Q: The target is thiosulfate sulfurtransferase from Thorsellia: MTQEFKAIGIEEARKLIEEGAVLLDIRDIQTYQMIRHANALHLTNDSVSHYLTTLEFESPILIVCYHGHSSQNVAQFFAESGFSAVFSVNGGMTAWAQLFPDDCIEGSL

The starting antibody Fv, numbered sequentially along each chain, is: VH: DVHLQESGPGLVKPSQSLSLTCYVTGYSITSDYFWTWIRQFPGNKLEWMGYISFDGKTSYNPSLKNRISITRDTSKNQFFLKLNSVTAEDTASYYCAARHRRSLFALDYWGQGTTLTVSS VL: QIVLTQSPAIMSASPGEKVTLTCSASSTVSLDILYWYQQKPGSSPKLWIYSTSKLASGVPARFSGSGSGTSYSLTISSLEAEDGASYFCHQYSNGVYTFGGGTKLEIK

The predicted pose of the binder on its target:
């Protein structure tokens, strides 16, 4: 069977980040700059090759989008590429910023 | 560099199975790549059929799931396509190809293709 | 799965003309990761443009790619006779790779 990602809730995602998981935010640059998780790296068309080649396959990978839907496609991409622990975050940054605003920051890069 | 070459019977009768071999040289099929089958129909339409990965895991196009099997023989450095219950609609040129696990879905290497006709 | 539509199936143009080929997706392509392959008669497809706008090795600078969301294009700024080929767009989503139906570019 194919490698699979796992869809998880925000509280489980927060725990994984505390344990060293990498958080990749796939939202457009404007919404990413407006508000984002403090530990998020911006995954874009331009940066995806970099992360695909430099991240360890054993690193836990969290993918977040607006609402938790488009992140599943990207999570499947990473899982199929051989990453062993890949997660999509249910509710996305919309829910995350609402539930845990203290996890989030603003600002341009 | 990776070199891929397809081999098959050229002609298969309806309701039988087609079987193709991809010969891989220049790289071990147990490393780094997703060993892929793609076919091209007489109208030029391309279809991804599936792959077997460097670690032996398979993934298939859902449209073919009940008919397709992709396997490998690591001692011969070959991977195989089997498609059951063929009809004239399976007439196509068949390609093996390879995608690197760290690549952005680019199929970096392609074989030259082999034509398979399904006819009574 | 995402359906990629390329229209028209056949296009004719003369050397020196600007040519634009289009690819429409039935839904948004994640991260705008969309590919183009060139295929000449009797040959296997060759990667031509990757990740929407990046030229594969050896591709002439007269080629460019653009697009986002559901609308993508390949442009040849000044057509050369050697550019006559079929061009296919390609994407990955939900474990499935799909190709557009292709546009055959014929040189007048």
């Amino acid at each position: 069977m194919t490698q699979e990602f796992k869809a998880i809730g925000i509280e489980e995602a927060r725990k994984l980040i505390e344990e060293g998981a990498v958080l990749l935010d796939i939202r457009d640059i404007q919404t990413y700059q407006m508000i984002r998780h403090a530990n998020a790296l911006h995954l874009t068309n331009d940066s995806v090759s970099h992360y695909l080649t430099t991240l360890e396959f054993e690193s836990p990978i969290l993918i977040v989008c607006y609402h938790g839907h488009s992140s599943q496609n990207v999570a499947q991409f990473f899982a199929e590429s051989g990453f062993s622990a890949v997660f999509s975050v249910n509710g996305g940054m919309t829910a995350w910023a609402q539930l845990f605003p203290d996890d989030c920051i603003e600002g341009s890069l | 560099d990776v070199h891929l070459q397809e081999s098959g019977p050229g002609l298969v009768k309806p309701s039988q199975s087609l079987s193709l071999t991809c010969y891989v040289t220049g790289y071990s099929i147990t490393s780094d790549y997703f060993w892929t089958w793609i076919r091209q129909f007489p109208g030029n339409k391309l279809e991804w059929m599936g792959y077997i990965s460097f670690d032996g895991k398979t993934s298939y196009n859902p449209s073919l799931k009940n008919r397709i099997s992709i396997t490998r023989d690591t001692s011969k450095n070959q991977f195989f396509l089997k498609l059951n219950s063929v009809t004239a609609e399976d007439t196509a040129s068949y390609y093996c190809a390879a995608r690197h696990r760290r690549s952005l879905f680019a199929l970096d290497y392609w074989g030259q293709g082999t034509t398979l006709t399904v006819s009574s | 799965q995402i359906v990629l539509t390329q229209s028209p199936a056949i296009m004719s143009a003369s050397p020196g003309e600007k040519v634009t080929l289009t690819c429409s997706a039935s839904s948004t392509v994640s991260l705008d990761i969309l590919y183009w392959y060139q295929q000449k008669p009797g040959s296997s497809p060759k990667l031509w443009i990757y990740s929407t706008s990046k030229l594969a090795s050896g591709v002439p600078a007269r080629f460019s790619g653009s697009g986002s969301g559901t609308s993508y294009s390949l442009t040849i700024s000044s057509l050369e006779a050697e550019d006559g080929a079929s061009y296919f767009c390609h994407q990955y989503s939900n474990g499935v790779y799909t190709f557009g139906g292709g546009t055959k570019l014929e040189i007048k």

A: Every structure and outcome here comes from computed predictions of the interface, with no measured affinities behind them.

Q: What does VL K54I do in the first trial?

A: The predicted effect is negative. VL K54, in CDR-L2, forms a salt bridge with target D46, whereas isoleucine makes no lasting contact. A short hydrocarbon side chain cannot pair with a carboxylate, which probably explains the loss.

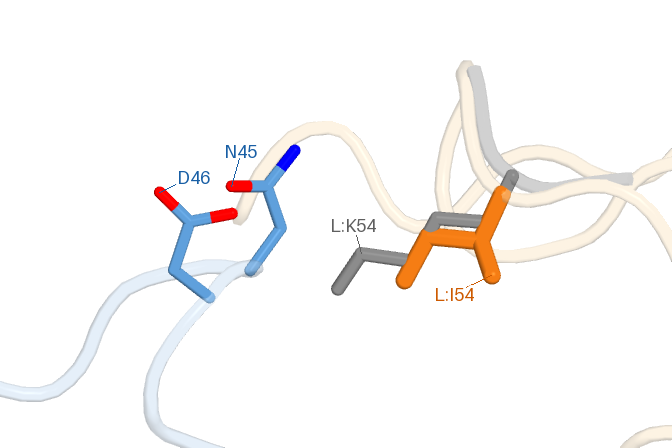
VL K54I beside target N45 and D46, with the old side chain gray, the new one orange and target residues blue. These views use one predicted model apiece and draw its polar contacts as dashes; a bond that most other predictions lack is treated as absent in the text.

Q: What about VL S30Y, in CDR-L1?

A: It has a strongly negative predicted effect. The serine hydrogen-bonds to target N73, and with tyrosine the complex can no longer be modelled reliably. The ring may be too bulky to put its hydroxyl in the same place.

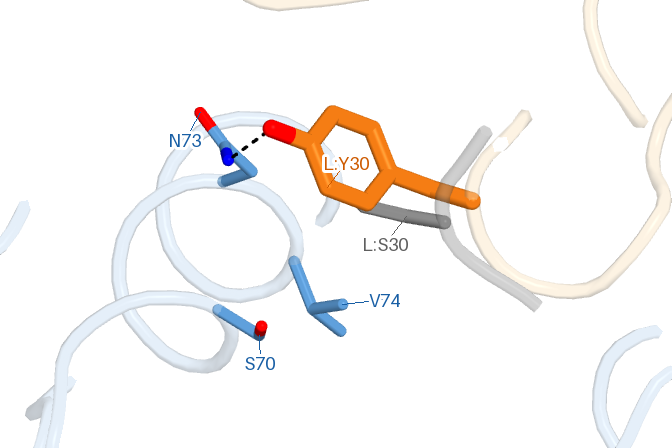
VL S30Y with target S70, N73 and V74.

Q: How does VH R101K fare in CDR-H3?

A: The predicted effect is strongly negative. The arginine lies against target F57, while the lysine variant has no dependable binding geometry. Both are positively charged, so the difference may lie in arginine's flat guanidinium group, which suits aromatic rings.

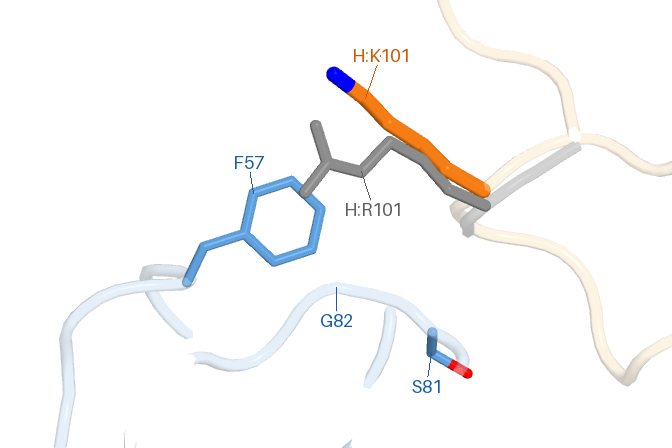
VH R101K near target F57, S81 and G82.

Q: What happens with VH F34M, VH R102G and VL G95L together?

A: Their predicted effect is negative. VH R102 hydrogen-bonds to the backbone of target L52, T53 and L55 and rests against T53 and F57, an area glycine only grazes. In CDR-H1, methionine loosens the contact VH F34 makes with target E80 and S81. VL L95 gains packing against target Q76, but VL L31 loses target V48. The losses seem to outweigh the gain, though no single mutation can be blamed.

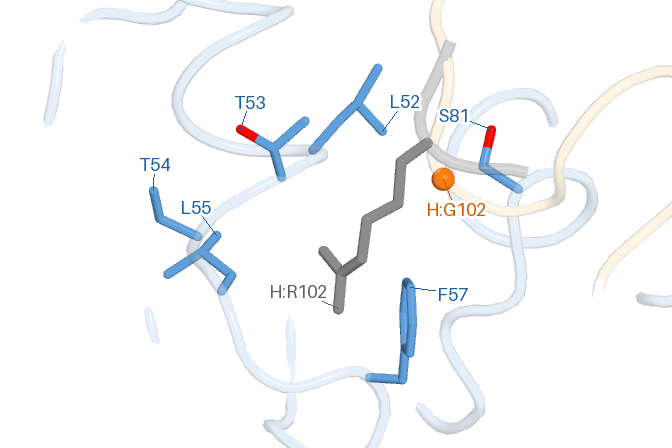
VH R102G beside target L52, T53, T54, L55, F57 and S81.

Q: And VL Y92F, in CDR-L3?

A: Here the predicted effect is positive, and this becomes the parent sequence. Phenylalanine gives up tyrosine's hydrogen bond to target E80, but keeps the packing against F77 and E80 and adds Q76, all on one helix. VH R99 now forms a salt bridge and a backbone hydrogen bond with target E80, so removing the hydroxyl may make room for a charged partner. The gain comes despite VL S30 and VL N94 losing their hydrogen bonds to target N73.

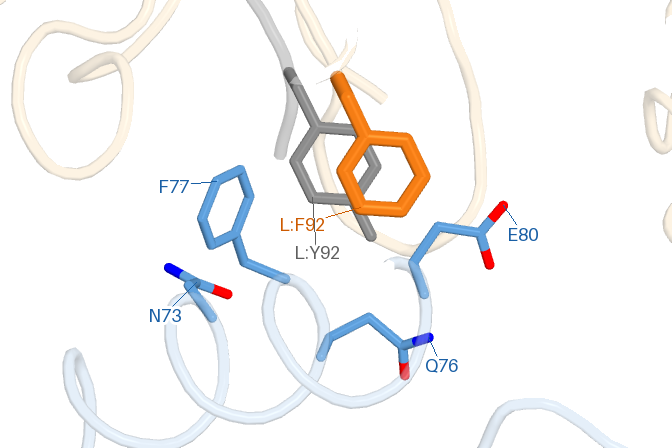
VL Y92F with target N73, Q76, F77 and E80.

Q: What follows from combining VH S59G, VH R99Q and VL N94L?

A: A large negative effect is predicted. Neutral glutamine loses both links between VH R99 and target E80, and VL Y97 lets go of that glutamate too. VL L94 sits more closely against target N73, while VH position 59 has no stable contact either way. Stripping partners from target E80 is a plausible cause, although the mutations are not separated.

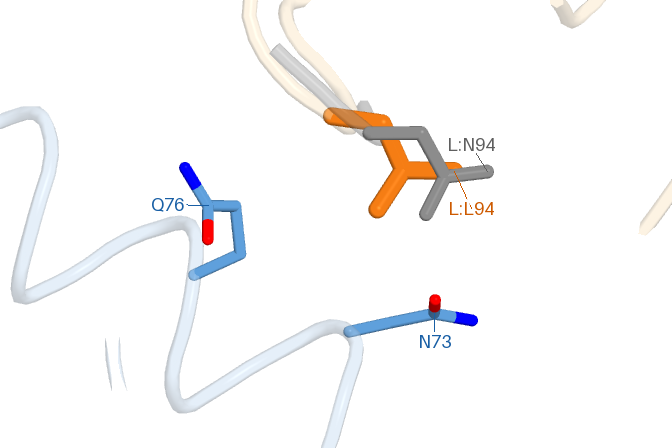
VL N94L near target N73 and Q76.

Q: What does VL S30G do?

A: Its predicted effect is strongly negative. In this parent sequence the serine only brushes target N73 and V74, so losing that contact hardly explains the drop. Farther away, VH R99 loses its salt bridge and VL Y97 its hydrogen bond to target E80. With both tyrosine and glycine faring poorly, a small side chain may help set this loop's position.

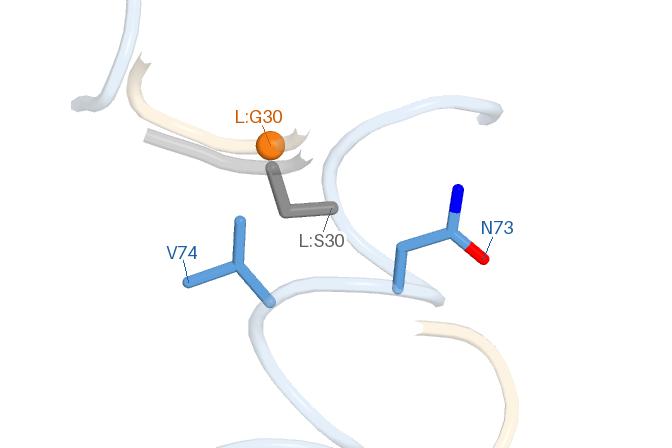
VL S30G beside target N73 and V74.

Q: How about VH L104Q, VH F105G and VL Y97W?

A: The predicted effect is strongly positive, and all three enter the parent sequence. VH L104 packs against target V48, S49 and L52; glutamine covers S49, L52 and T53 and hydrogen-bonds to S49, suiting a partly polar helix surface. Glycine gives up most of the hold VH F105 has on target F77 and E80, while VL position 97 switches from E80 to F77. Tryptophan may be filling space the phenylalanine vacates. Hydrogen bonds to target N73 also return, and the credit belongs to the set.

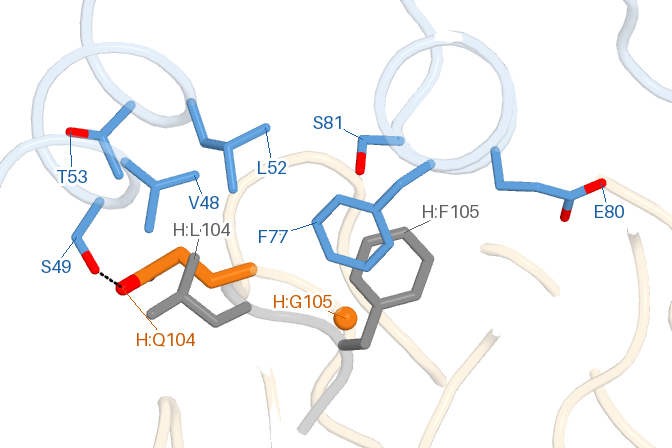
VH L104Q and VH F105G with target V48, S49, L52, T53, F77, E80 and S81.

Q: What comes of VH Q104G, VL F92Y and VL W97Y?

A: Together they have a large negative predicted effect. Glycine loses the hydrogen bond to target S49 and most nearby packing. VL Y97 lacks tryptophan's contact with target F77. VL Y92 covers the same residues as phenylalanine, but the salt bridge from VH R99 to target E80 disappears, consistent with the hydroxyl interfering there.

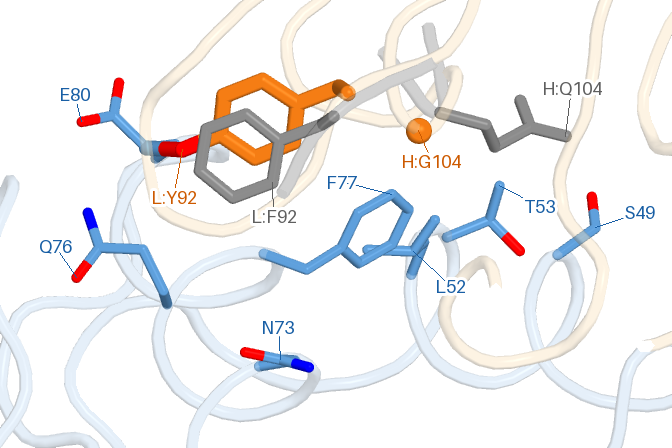
VL F92Y and VH Q104G among target S49, L52, T53, N73, Q76, F77 and E80.

Q: What is the result of VL F92R?

A: The effect is predicted to be strongly negative. Phenylalanine lies against target Q76, F77 and E80, whereas arginine leaves no trustworthy model of the complex. Despite the nearby glutamate, this position appears to need a ring more than a positive charge.

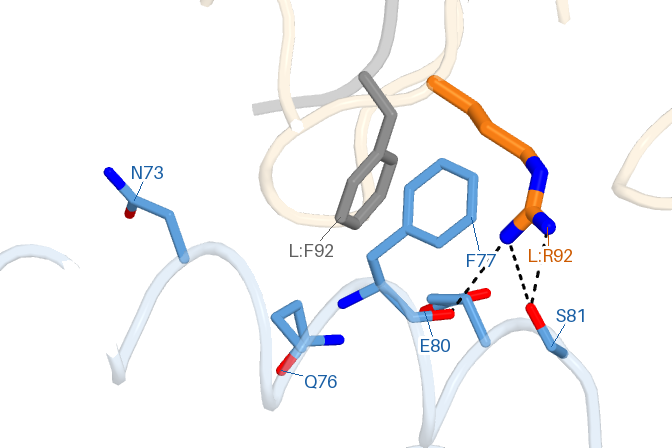
VL F92R with target N73, Q76, F77, E80 and S81.

Q: And VH R99Q with VL T52Y and VL S93Q?

A: This combination has a negative predicted effect. VL Y52 and VL Q93 make fuller contact with target N45 and N73, respectively, but VH Q99 loses the salt bridge and backbone hydrogen bond to target E80. VL L31 and VL D32 also lose their backbone hydrogen bonds to target N45, although the aspartate makes new contacts there. Extra packing apparently fails to compensate.

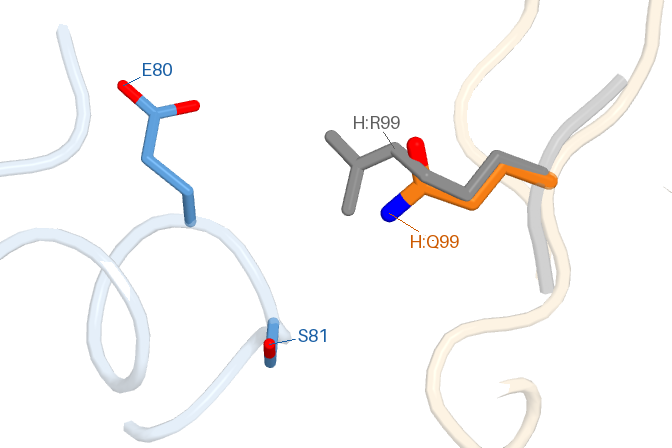
VH R99Q beside target E80 and S81.

Q: What do VH D55N, VH T58Q and VH D108N do?

A: Their predicted effect is positive, making this the new parent sequence. Direct contacts do not explain it: none of the new residues touches the target steadily, and of the old ones only VH T58 grazes target M1 and T2. Elsewhere, VL W97 gains a hydrogen bond to target E80, and CDR-L1 adds packing against target T44 and N45, while the bonds to N73 are lost. Removing two negative charges might ease the approach to an acidic target.

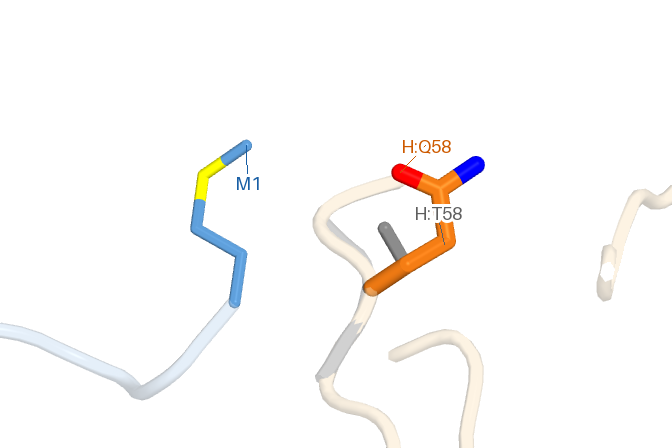
VH T58Q near target M1.

Q: How do VH F34Y, VH Y51F and VL S30F turn out?

A: The predicted effect is negative and large. In the parent sequence, VH F34 contacts target S81, VH Y51 touches Q3 and hydrogen-bonds to E80, and VL S30 skims N73 and V74. The variant has no reliable placement on the target. Losing the VH Y51 hydroxyl or again putting a ring at VL position 30 could contribute, but neither is isolated.

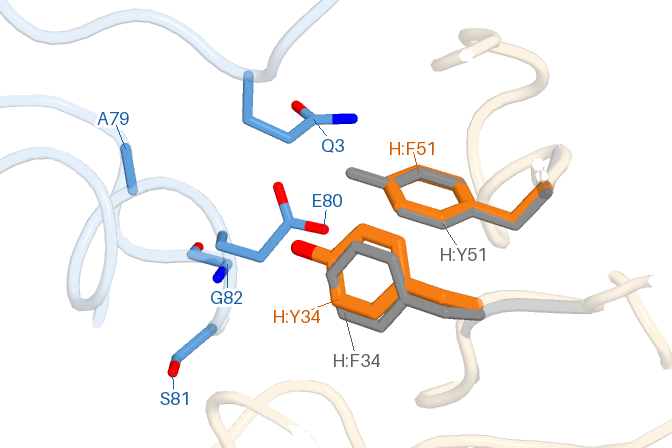
VH F34Y and VH Y51F, laid onto the earlier design's pose, with target Q3, A79, E80, S81 and G82.

Q: What about VH K57P, in CDR-H2?

A: A negative effect is predicted. Lysine lightly touches target T2, Q3 and E4, and proline still skims the first two. Bonds to target N73 return, but VL W97 loses its hydrogen bond to target E80, and packing against T53 and V48 thins. Proline may reshape the loop, or the charge near target E4 may matter.

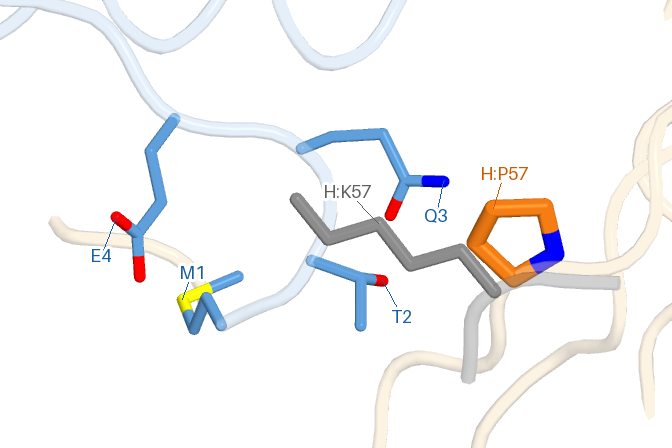
VH K57P beside target M1, T2, Q3 and E4.

Q: And VL F92L?

A: That has a strongly negative predicted effect. Of target Q76, F77 and E80, leucine retains only F77. VH R99 trades its bonds with target E80 for one with S81, and VH Q104 loses its bond to target S49. Hydrophobicity alone seems insufficient without the ring's breadth.

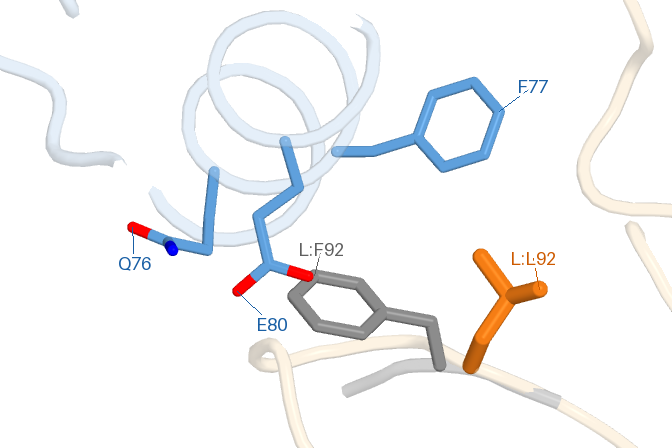
VL F92L with target Q76, F77 and E80.

Q: Which design is best overall?

A: The one from trial 12, carrying VH D55N, T58Q, L104Q, F105G and D108N with VL Y92F and Y97W. Its predicted interface is confident and far better than the starting one.

Its sequence is: VH: DVHLQESGPGLVKPSQSLSLTCYVTGYSITSDYFWTWIRQFPGNKLEWMGYISFNGKQSYNPSLKNRISITRDTSKNQFFLKLNSVTAEDTASYYCAARHRRSQGALNYWGQGTTLTVSS VL: QIVLTQSPAIMSASPGEKVTLTCSASSTVSLDILYWYQQKPGSSPKLWIYSTSKLASGVPARFSGSGSGTSYSLTISSLEAEDGASYFCHQFSNGVWTFGGGTKLEIK

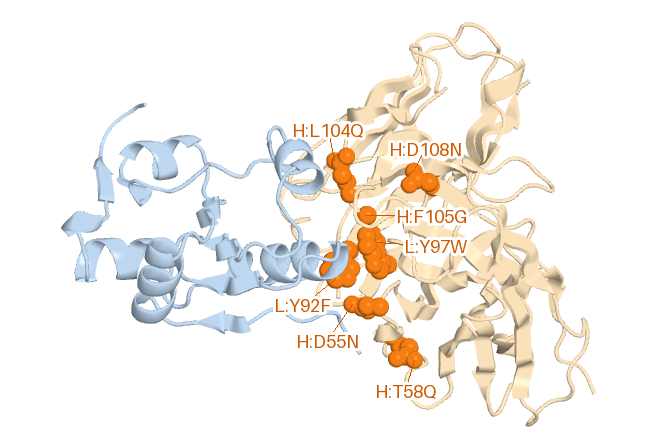
The whole final complex, with the target pale blue, the binder pale orange and side chains that differ from the start as orange spheres.

Q: What does this target want from a binder?

A: The predictions favor aromatic rings against target F77, namely phenylalanine at VL 92 and tryptophan at VL 97, the latter paired with glycine at VH 105. They favor surrounding target E80 with a salt bridge from VH R99 and hydrogen bonds from VH Y51 and VL W97. Arginines at VH 101 and 102 cover target F57 and bond to nearby backbone, while polar VH Q104 suits target S49. In the light chain, hydrophobic VL L31 meets target I26, L43, V48 and V74, and VL D32 and VL S51 hold target N45.

They also favor keeping serine at VL 30, lysine at VL 54 and VH 57 and, more tentatively, fewer acidic VH residues. They disfavor glycine or a ring at VL 30, tyrosine, leucine or arginine at VL 92, lysine at VH 101, and combinations that cost target E80 its salt bridge.